Engineer: What surface does the binder cover on our target, the transcriptional regulatory protein BtsR from Bacteroidales, or possibly one domain of it?

Target: MRKNSHKHLISAFVIDDEKGPLETLADDLRKQPEVREVHTFSSYSDAALPLMELQPDVVFLDVEVPGKSGLDFLESIRPRLSFTFHAVFYTGYSHYMLEAIRLSAFDFLLKPYKVEELRKIIERMMHNNGTASRLPGNDLTIGGEMSRKLALQTVKELLLLRINEILMAQYDRGMRTWQLILTDQSVHRLPSGTSAGDLLALTPELVRIDSGCIVNLTYLAAVENNTRRCRLCPPYDTVELTASRRYFCKLKERFEWY

Starting 83-residue binder: SKKLTAKEYKEEFQKLFEELKKSKSLREFIEILYKLESLRLKYIIEMLSSDDPDFREIFEKNMKKLFKEFDDYVREYFEKLFQ

This is the structural model for those sequences.
Amino acid sequence: MRKNSHKHLISAFVIDDEKGPLETLADDLRKQPEVREVHTFSSYSDAALPLMELQPDVVFLDVEVPGKSGLDFLESIRPRLSFTFHAVFYTGYSHYMLEAIRLSAFDFLLKPYKVEELRKIIERMMHNNGTASRLPGNDLTIGGEMSRKLALQTVKELLLLRINEILMAQYDRGMRTWQLILTDQSVHRLPSGTSAGDLLALTPELVRIDSGCIVNLTYLAAVENNTRRCRLCPPYDTVELTASRRYFCKLKERFEWY
Amino acid sequence: SKKLTAKEYKEEFQKLFEELKKSKSLREFIEILYKLESLRLKYIIEMLSSDDPDFREIFEKNMKKLFKEFDDYVREYFEKLFQ
Repeated sequence: MRKNSHKHLISAFVIDDEKGPLETLADDLRKQPEVREVHTFSSYSDAALPLMELQPDVVFLDVEVPGKSGLDFLESIRPRLSFTFHAVFYTGYSHYMLEAIRLSAFDFLLKPYKVEELRKIIERMMHNNGTASRLPGNDLTIGGEMSRKLALQTVKELLLLRINEILMAQYDRGMRTWQLILTDQSVHRLPSGTSAGDLLALTPELVRIDSGCIVNLTYLAAVENNTRRCRLCPPYDTVELTASRRYFCKLKERFEWY
Repeated sequence: SKKLTAKEYKEEFQKLFEELKKSKSLREFIEILYKLESLRLKYIIEMLSSDDPDFREIFEKNMKKLFKEFDDYVREYFEKLFQ
């Protein structure tokens, strides 16, 4: 019985105003055996009519486009659709934004991505027999689910978390303890015996930028040469963090390329 | 650069939260949401890194509850939008 293992092939849209990410994702999609065709658009306005005419199975869209977000686009066209599709946010957004959306039936692909992450999205769509699905993307936690949870003792509780849930750590001068700030911005006080070294030992993703501040590289977008200002990924990009000269030099040595 | 006081942070957060509630599109909602998230993190960092007792005092009195109300509002907004 040959079901249909089959060749239900899917069509995809990619919408992104940045040419590099747009073409990268489109090329990677065209390499997938389940994908019949890929259409690319540099704006939502250009994609709106083709979306209704071509009725793709999946739409990859960048929510960081200034002016009109992918979420606004989906809201504006939803009443006029007579078909369903799988919406995948293709973005550099922080995990906080992903968590706020994940209760909707969207999936998520972070920039930059590994091909395996794209592959898992394709496989999930095919698991639903090619039916467009709006299921919440547990891909928002795939890295964390594939990684072992670590158990971190706080003063109140044993906290079970994945590395990508850590945003930063800040030394609290008032309590003379380190405090952990998670991506949902909850603050967890660590026992008074916890050192910066203990925190840095959890993962190489954590880096110290000054004597009282450790950040997760996952959310660090840039460090400016002149000012040593550390810019975080949105939505935290207006937060002012400055690396001390000592730790700025250590960051430069680590990456060779600043 | 002039740092905001804890009271000024609270007032700015409240102002933006009211603007969030009046947003007329998802895009406007997201733009204001991002400003509120940045402001919350700035407040938390000031509270933890500063010797000014007002940040902790106002956090316990006001901001903790306000941040929870904000989180609840955002969650409910998206739940309604995508049901």

Analyst: Mainly the binder's second helix lies across a helical patch and a set of target strands. These offer greasy L167, M168, I181 and V187, polar Q170 and Q185, and a neighbouring loop from P234 to V239. Every structure and outcome here is computed rather than measured.

Engineer: Where does a variant with K42M, L48M and F70S land relative to the starting binder?

Analyst: Far below it, with no reliable pose predicted. Binder K42 originally hydrogen-bonds to target T238, and binder L48 rests against target Q170, Q179, I181 and V187. Methionine cannot supply lysine's bond and is floppier than leucine. F70 has no stable target contact, but serine could weaken the binder's fold. Any of these may contribute.

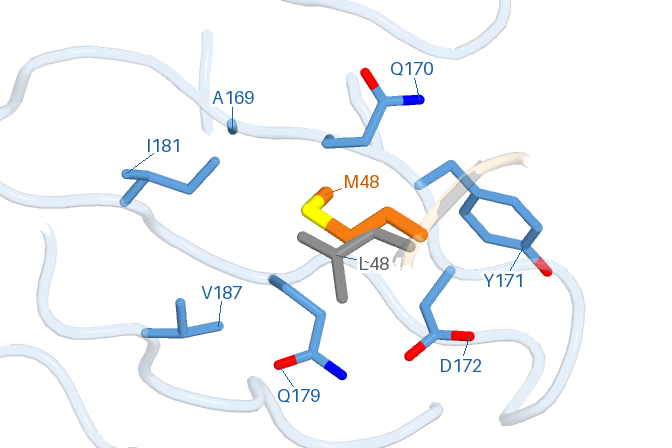
L48M is overlaid on the earlier pose near target Q170, I181 and V187, with the old side chain gray, the new one orange and target residues blue. These views use one predicted model apiece and draw its polar contacts as dashes; a bond that most other predictions lack is treated as absent in the text.

Engineer: What do L26V, Y34W and R56W do to the interaction?

Analyst: They are predicted to loosen it greatly, leaving the placement uncertain. Binder L26 lies against target L71 and E75, Y34 against target P234 and P235, and R56 forms a salt bridge with target D172. Valine shortens the first side chain, while the tryptophans enlarge the second and remove the third's charge. Their effects cannot be separated.

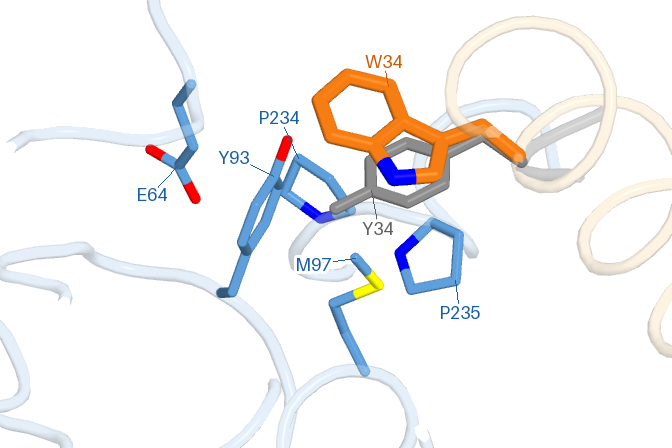
Y34W is overlaid on the earlier pose near target P234 and P235.

Engineer: Does the variant with R27P and E37K show enhanced affinity?

Analyst: Yes, predicted affinity is enhanced, and both carry forward. Proline gives up binder R27's contacts with target S69 and D72. Lysine keeps position 37's backbone hydrogen bond to target Q185 and its packing on P235, but loses glutamate's other contacts. As the pose shifts, binder R40 gains a bond to Q185 while several others disappear, so the contacts don't clearly explain the gain.

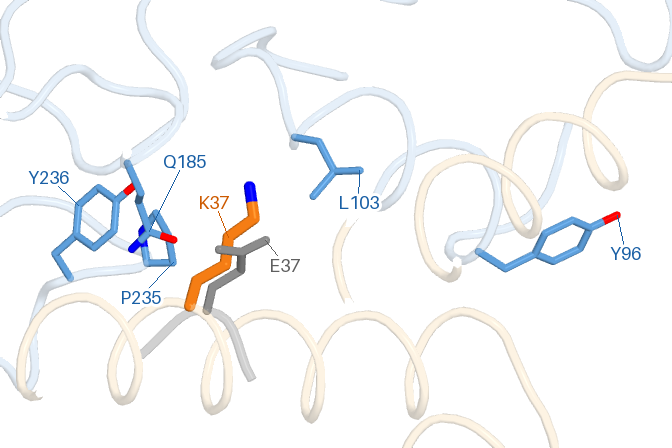
E37K is shown beside target Y96, Q185 and P235.

Engineer: True or false: compared with the best design so far, I30Y, K42H and L48W change binding very little.

Analyst: False; predicted binding deteriorates sharply, and no dependable pose emerges. Binder I30 only grazes target A100, but K42 engages target T238 and V239, and L48 sits against target Q170, D172 and Q179. Histidine lacks lysine's reach, and the larger rings at 30 and 48 may crowd the interface.

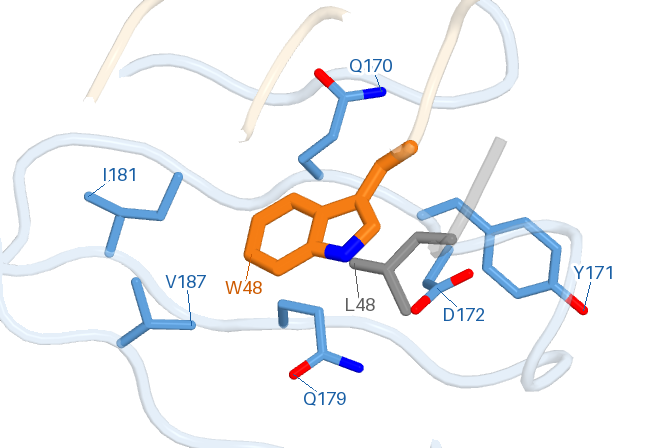
L48W is shown with target Q170, D172 and Q179.

Engineer: Briefly: S38A with F59Y, and binding?

Analyst: The pair improves it in the prediction, and both stay. Alanine trades binder S38's hydrogen bond to target T238 for light contact with target P235, Y236, T238 and V239. A small nonpolar group may suit that loop. Position 59 has no lasting target contact with either ring, and the pose moves, so neither substitution can claim the credit.

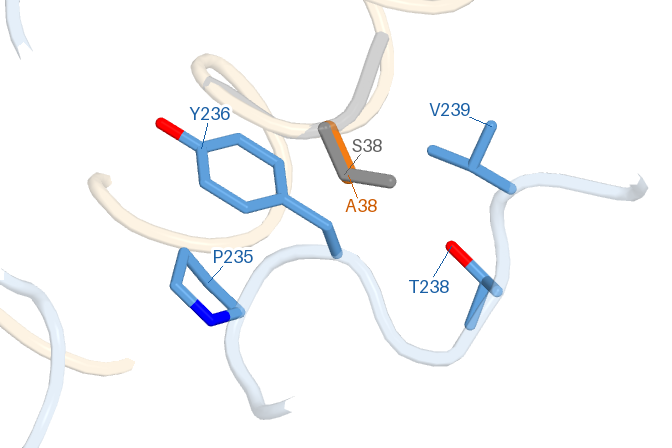
S38A is shown near target P235, Y236, T238 and V239, with the old binder laid onto the new pose.

Engineer: Where does the variant with I30T and K37I land?

Analyst: Far below the best design so far, with no trustworthy predicted arrangement. By now binder I30 contacts target F108, and K37 lies along target Q185 and Y236. Threonine offers the aromatic ring less greasy surface, while branched, nonpolar isoleucine may fit poorly beside the glutamine.

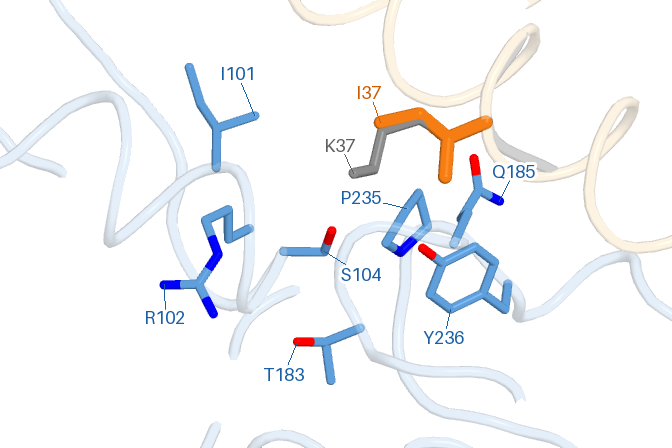
K37I is overlaid on the earlier pose near target Q185 and Y236.

Engineer: What do K37D and K42E do to the interaction?

Analyst: They loosen it drastically in the model, which cannot settle on a pose. The lysines reach target Q185 and Y236 from binder position 37, and target T238 and V239 from 42. Two charge reversals near acidic target D184 and E240 could be repulsive, although the starting binder manages a pose with glutamate at 37.

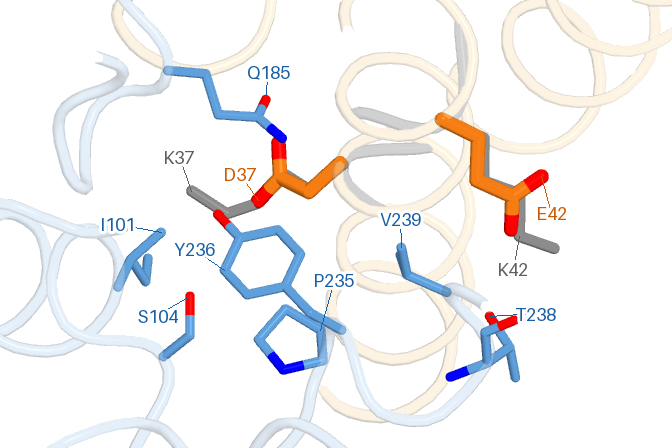
K37D and K42E are overlaid on the earlier pose near target Q185, Y236, T238 and V239.

Engineer: Do S25A, I45P and F82L enhance affinity?

Analyst: No, predicted affinity is greatly diminished, and the binder's position is unresolved. Binder S25 touches target E117, I45 meets target M168, and F82 contacts target S94 and H95. Proline within the main binding helix is a natural suspect because it breaks backbone hydrogen bonding, but it is not tested alone.

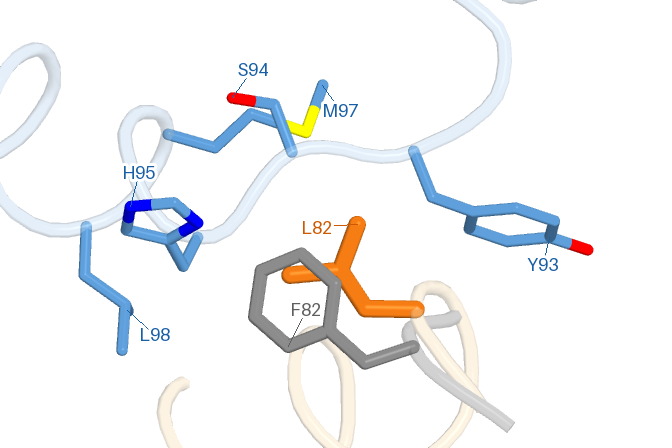
F82L is overlaid on the earlier pose near target S94 and H95.

Engineer: True or false: P27M, R40S and F78I change binding very little.

Analyst: False; computed binding improves, and all three are kept. Binder M27 settles against target E117, which proline only brushes. S40 still touches target Q185 but loses arginine's hydrogen bond, while I78 keeps target M97 and L98 and loses I101. Binder K37 now bonds through its side chain to Q185 and the backbone of target T183, and K42 regains its bond to target T238. Perhaps the smaller serine makes room for K37.

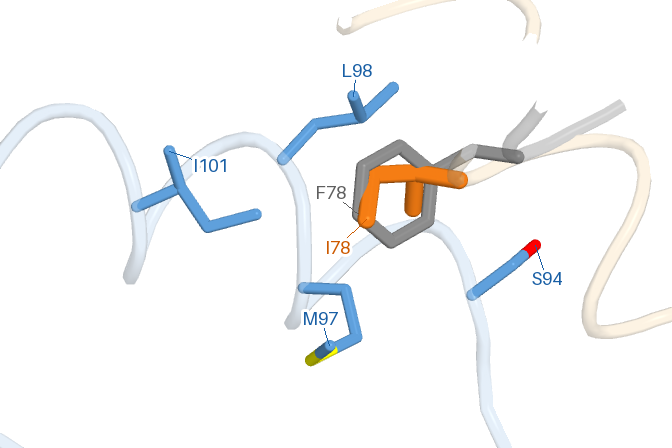
F78I is shown beside target M97, L98 and I101.

Engineer: Briefly: L26K, L48P and D71Q, and binding?

Analyst: They severely impair predicted binding, and no convincing complex forms. Glutamine would relieve the like-charge pairing of binder D71 with target D184. However, lysine puts a charge where binder L26 meets greasy target M97 and L110, and proline may distort the helix where L48 meets target Q170, D172, Q179 and I181.

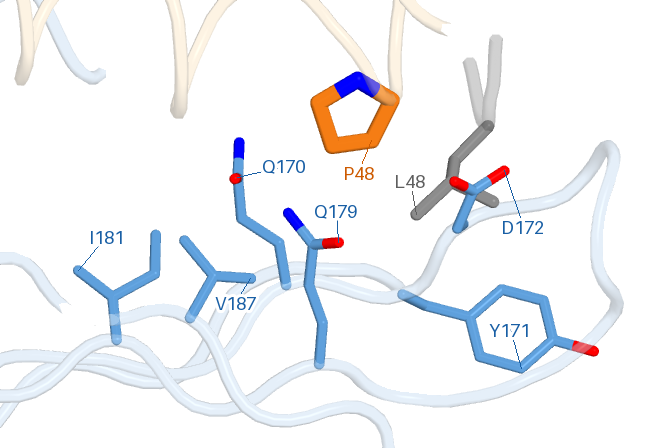
L48P is overlaid on the earlier pose near target Q170, Q179 and I181.

Engineer: Where does the variant with L26Q, E31D and K37M land?

Analyst: Far below the best design so far in predicted binding. Binder Q26 keeps target L110 but loses M97, and D31 skims target K120 and R124, where glutamate has no regular partner. M37 still contacts target I101 and P235 and adds Y236, but lacks lysine's hydrogen bonds to target T183 and Q185. That suggests the polar tip matters, though position 26 could share the blame.

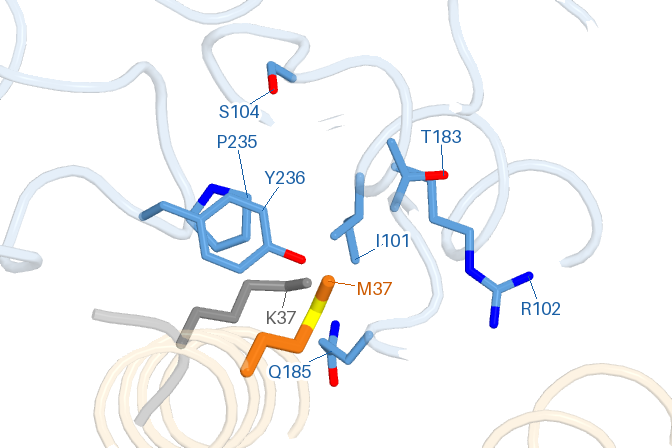
K37M is shown with target I101, T183, Q185 and P235.

Engineer: What does S49R do to the interaction?

Analyst: It is predicted to tighten it, giving a new best design so far. Binder S49 hardly reaches target Q170, whereas arginine lies against it and donates a hydrogen bond. The gain belongs to this lone substitution, probably through its longer reach. The pose also shifts, bringing binder Y59 onto target V187 and taking I78 off target L98.

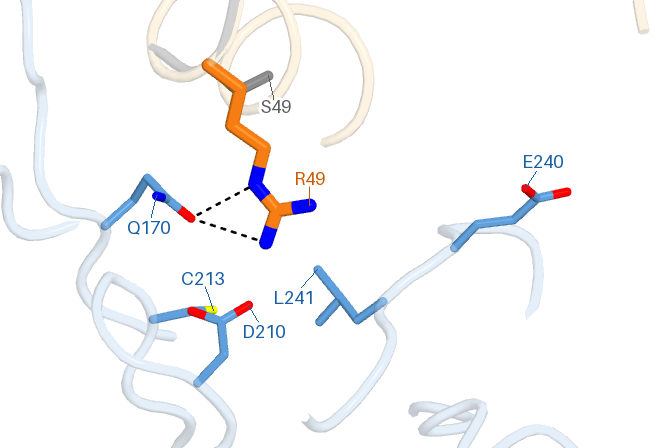
S49R is shown near target Q170, D210 and E240, with the old binder laid onto the new pose.

Engineer: Does S25I enhance affinity?

Analyst: No, predicted affinity is diminished. Neither residue at this binder loop position holds a steady target contact here. The pose shifts, however, and binder I44 leaves target Q185 while Y59 leaves target V187. The effect seems indirect, perhaps through the loop's shape.

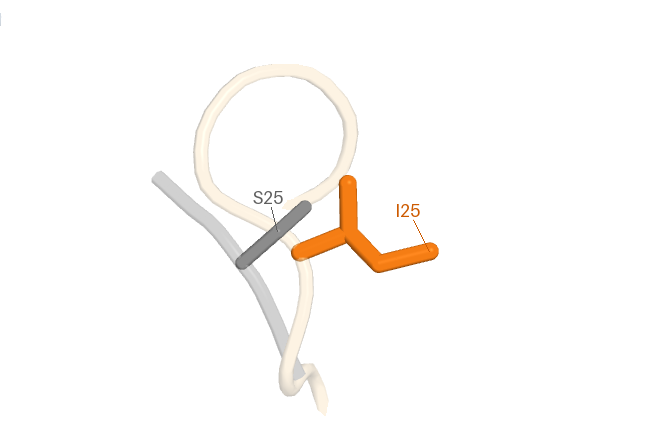
S25I is shown with the old binder laid onto the new pose and no target residue close enough to draw.

Engineer: True or false: Y34K changes binding very little.

Analyst: True, as predicted, so tyrosine stays. Both side chains rest on target P235, suggesting that lysine's hydrocarbon stem can stand in for the ring. A like-charge approach between binder K64 and target K156 disappears, without evident benefit.

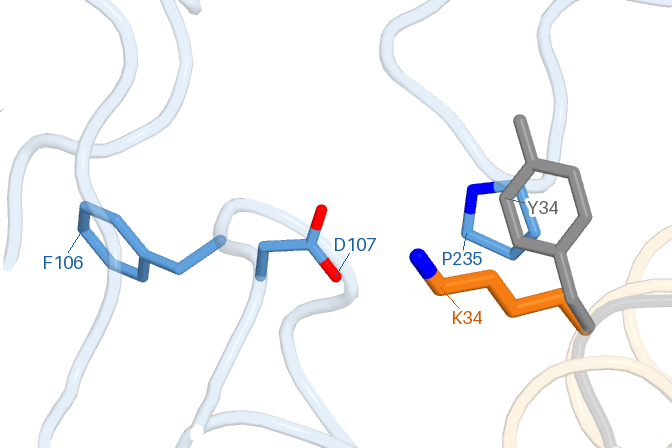
Y34K is shown beside target F106, D107 and P235.

Engineer: Which design is best overall, and what does this target want?

Analyst: The S49R variant, which carries R27M, E37K, S38A, R40S, S49R, F59Y and F78I. Its predicted binding is far better than the start's, and its modelled interface is confident.

Final binder: SKKLTAKEYKEEFQKLFEELKKSKSLMEFIEILYKLKALSLKYIIEMLRSDDPDFREIYEKNMKKLFKEFDDYVREYIEKLFQ

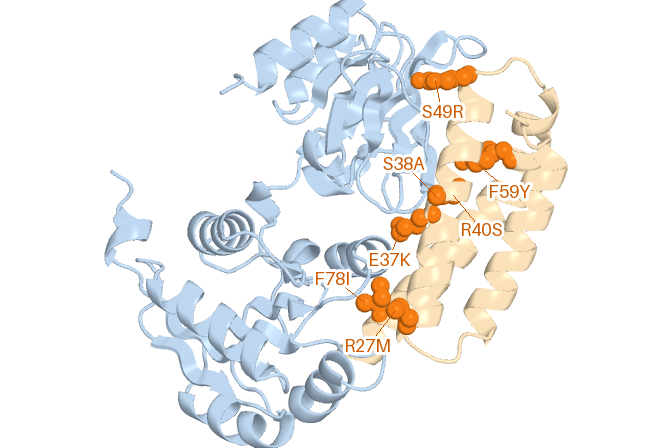
The whole final complex shows the target in pale blue, the binder in pale orange and the side chains that differ from the start as orange spheres.

Analyst: The predictions favor an unbroken second helix with aliphatic binder L41, I44, I45 and L48 covering target L167, M168, I181 and V187. Around that core they favor long side chains that donate hydrogen bonds: binder K37 to target T183 and Q185, K42 to target T238, and R49 to target Q170. Binder R56 pairs with target D172. Small residues suit binder positions 38 and 40, while 34 accepts tyrosine or lysine.

They disfavor isoleucine at binder position 25. Variants that replace L26, K37, K42 or L48, or put proline at 45, fare much worse, though those changes always come with others, so each warning is provisional.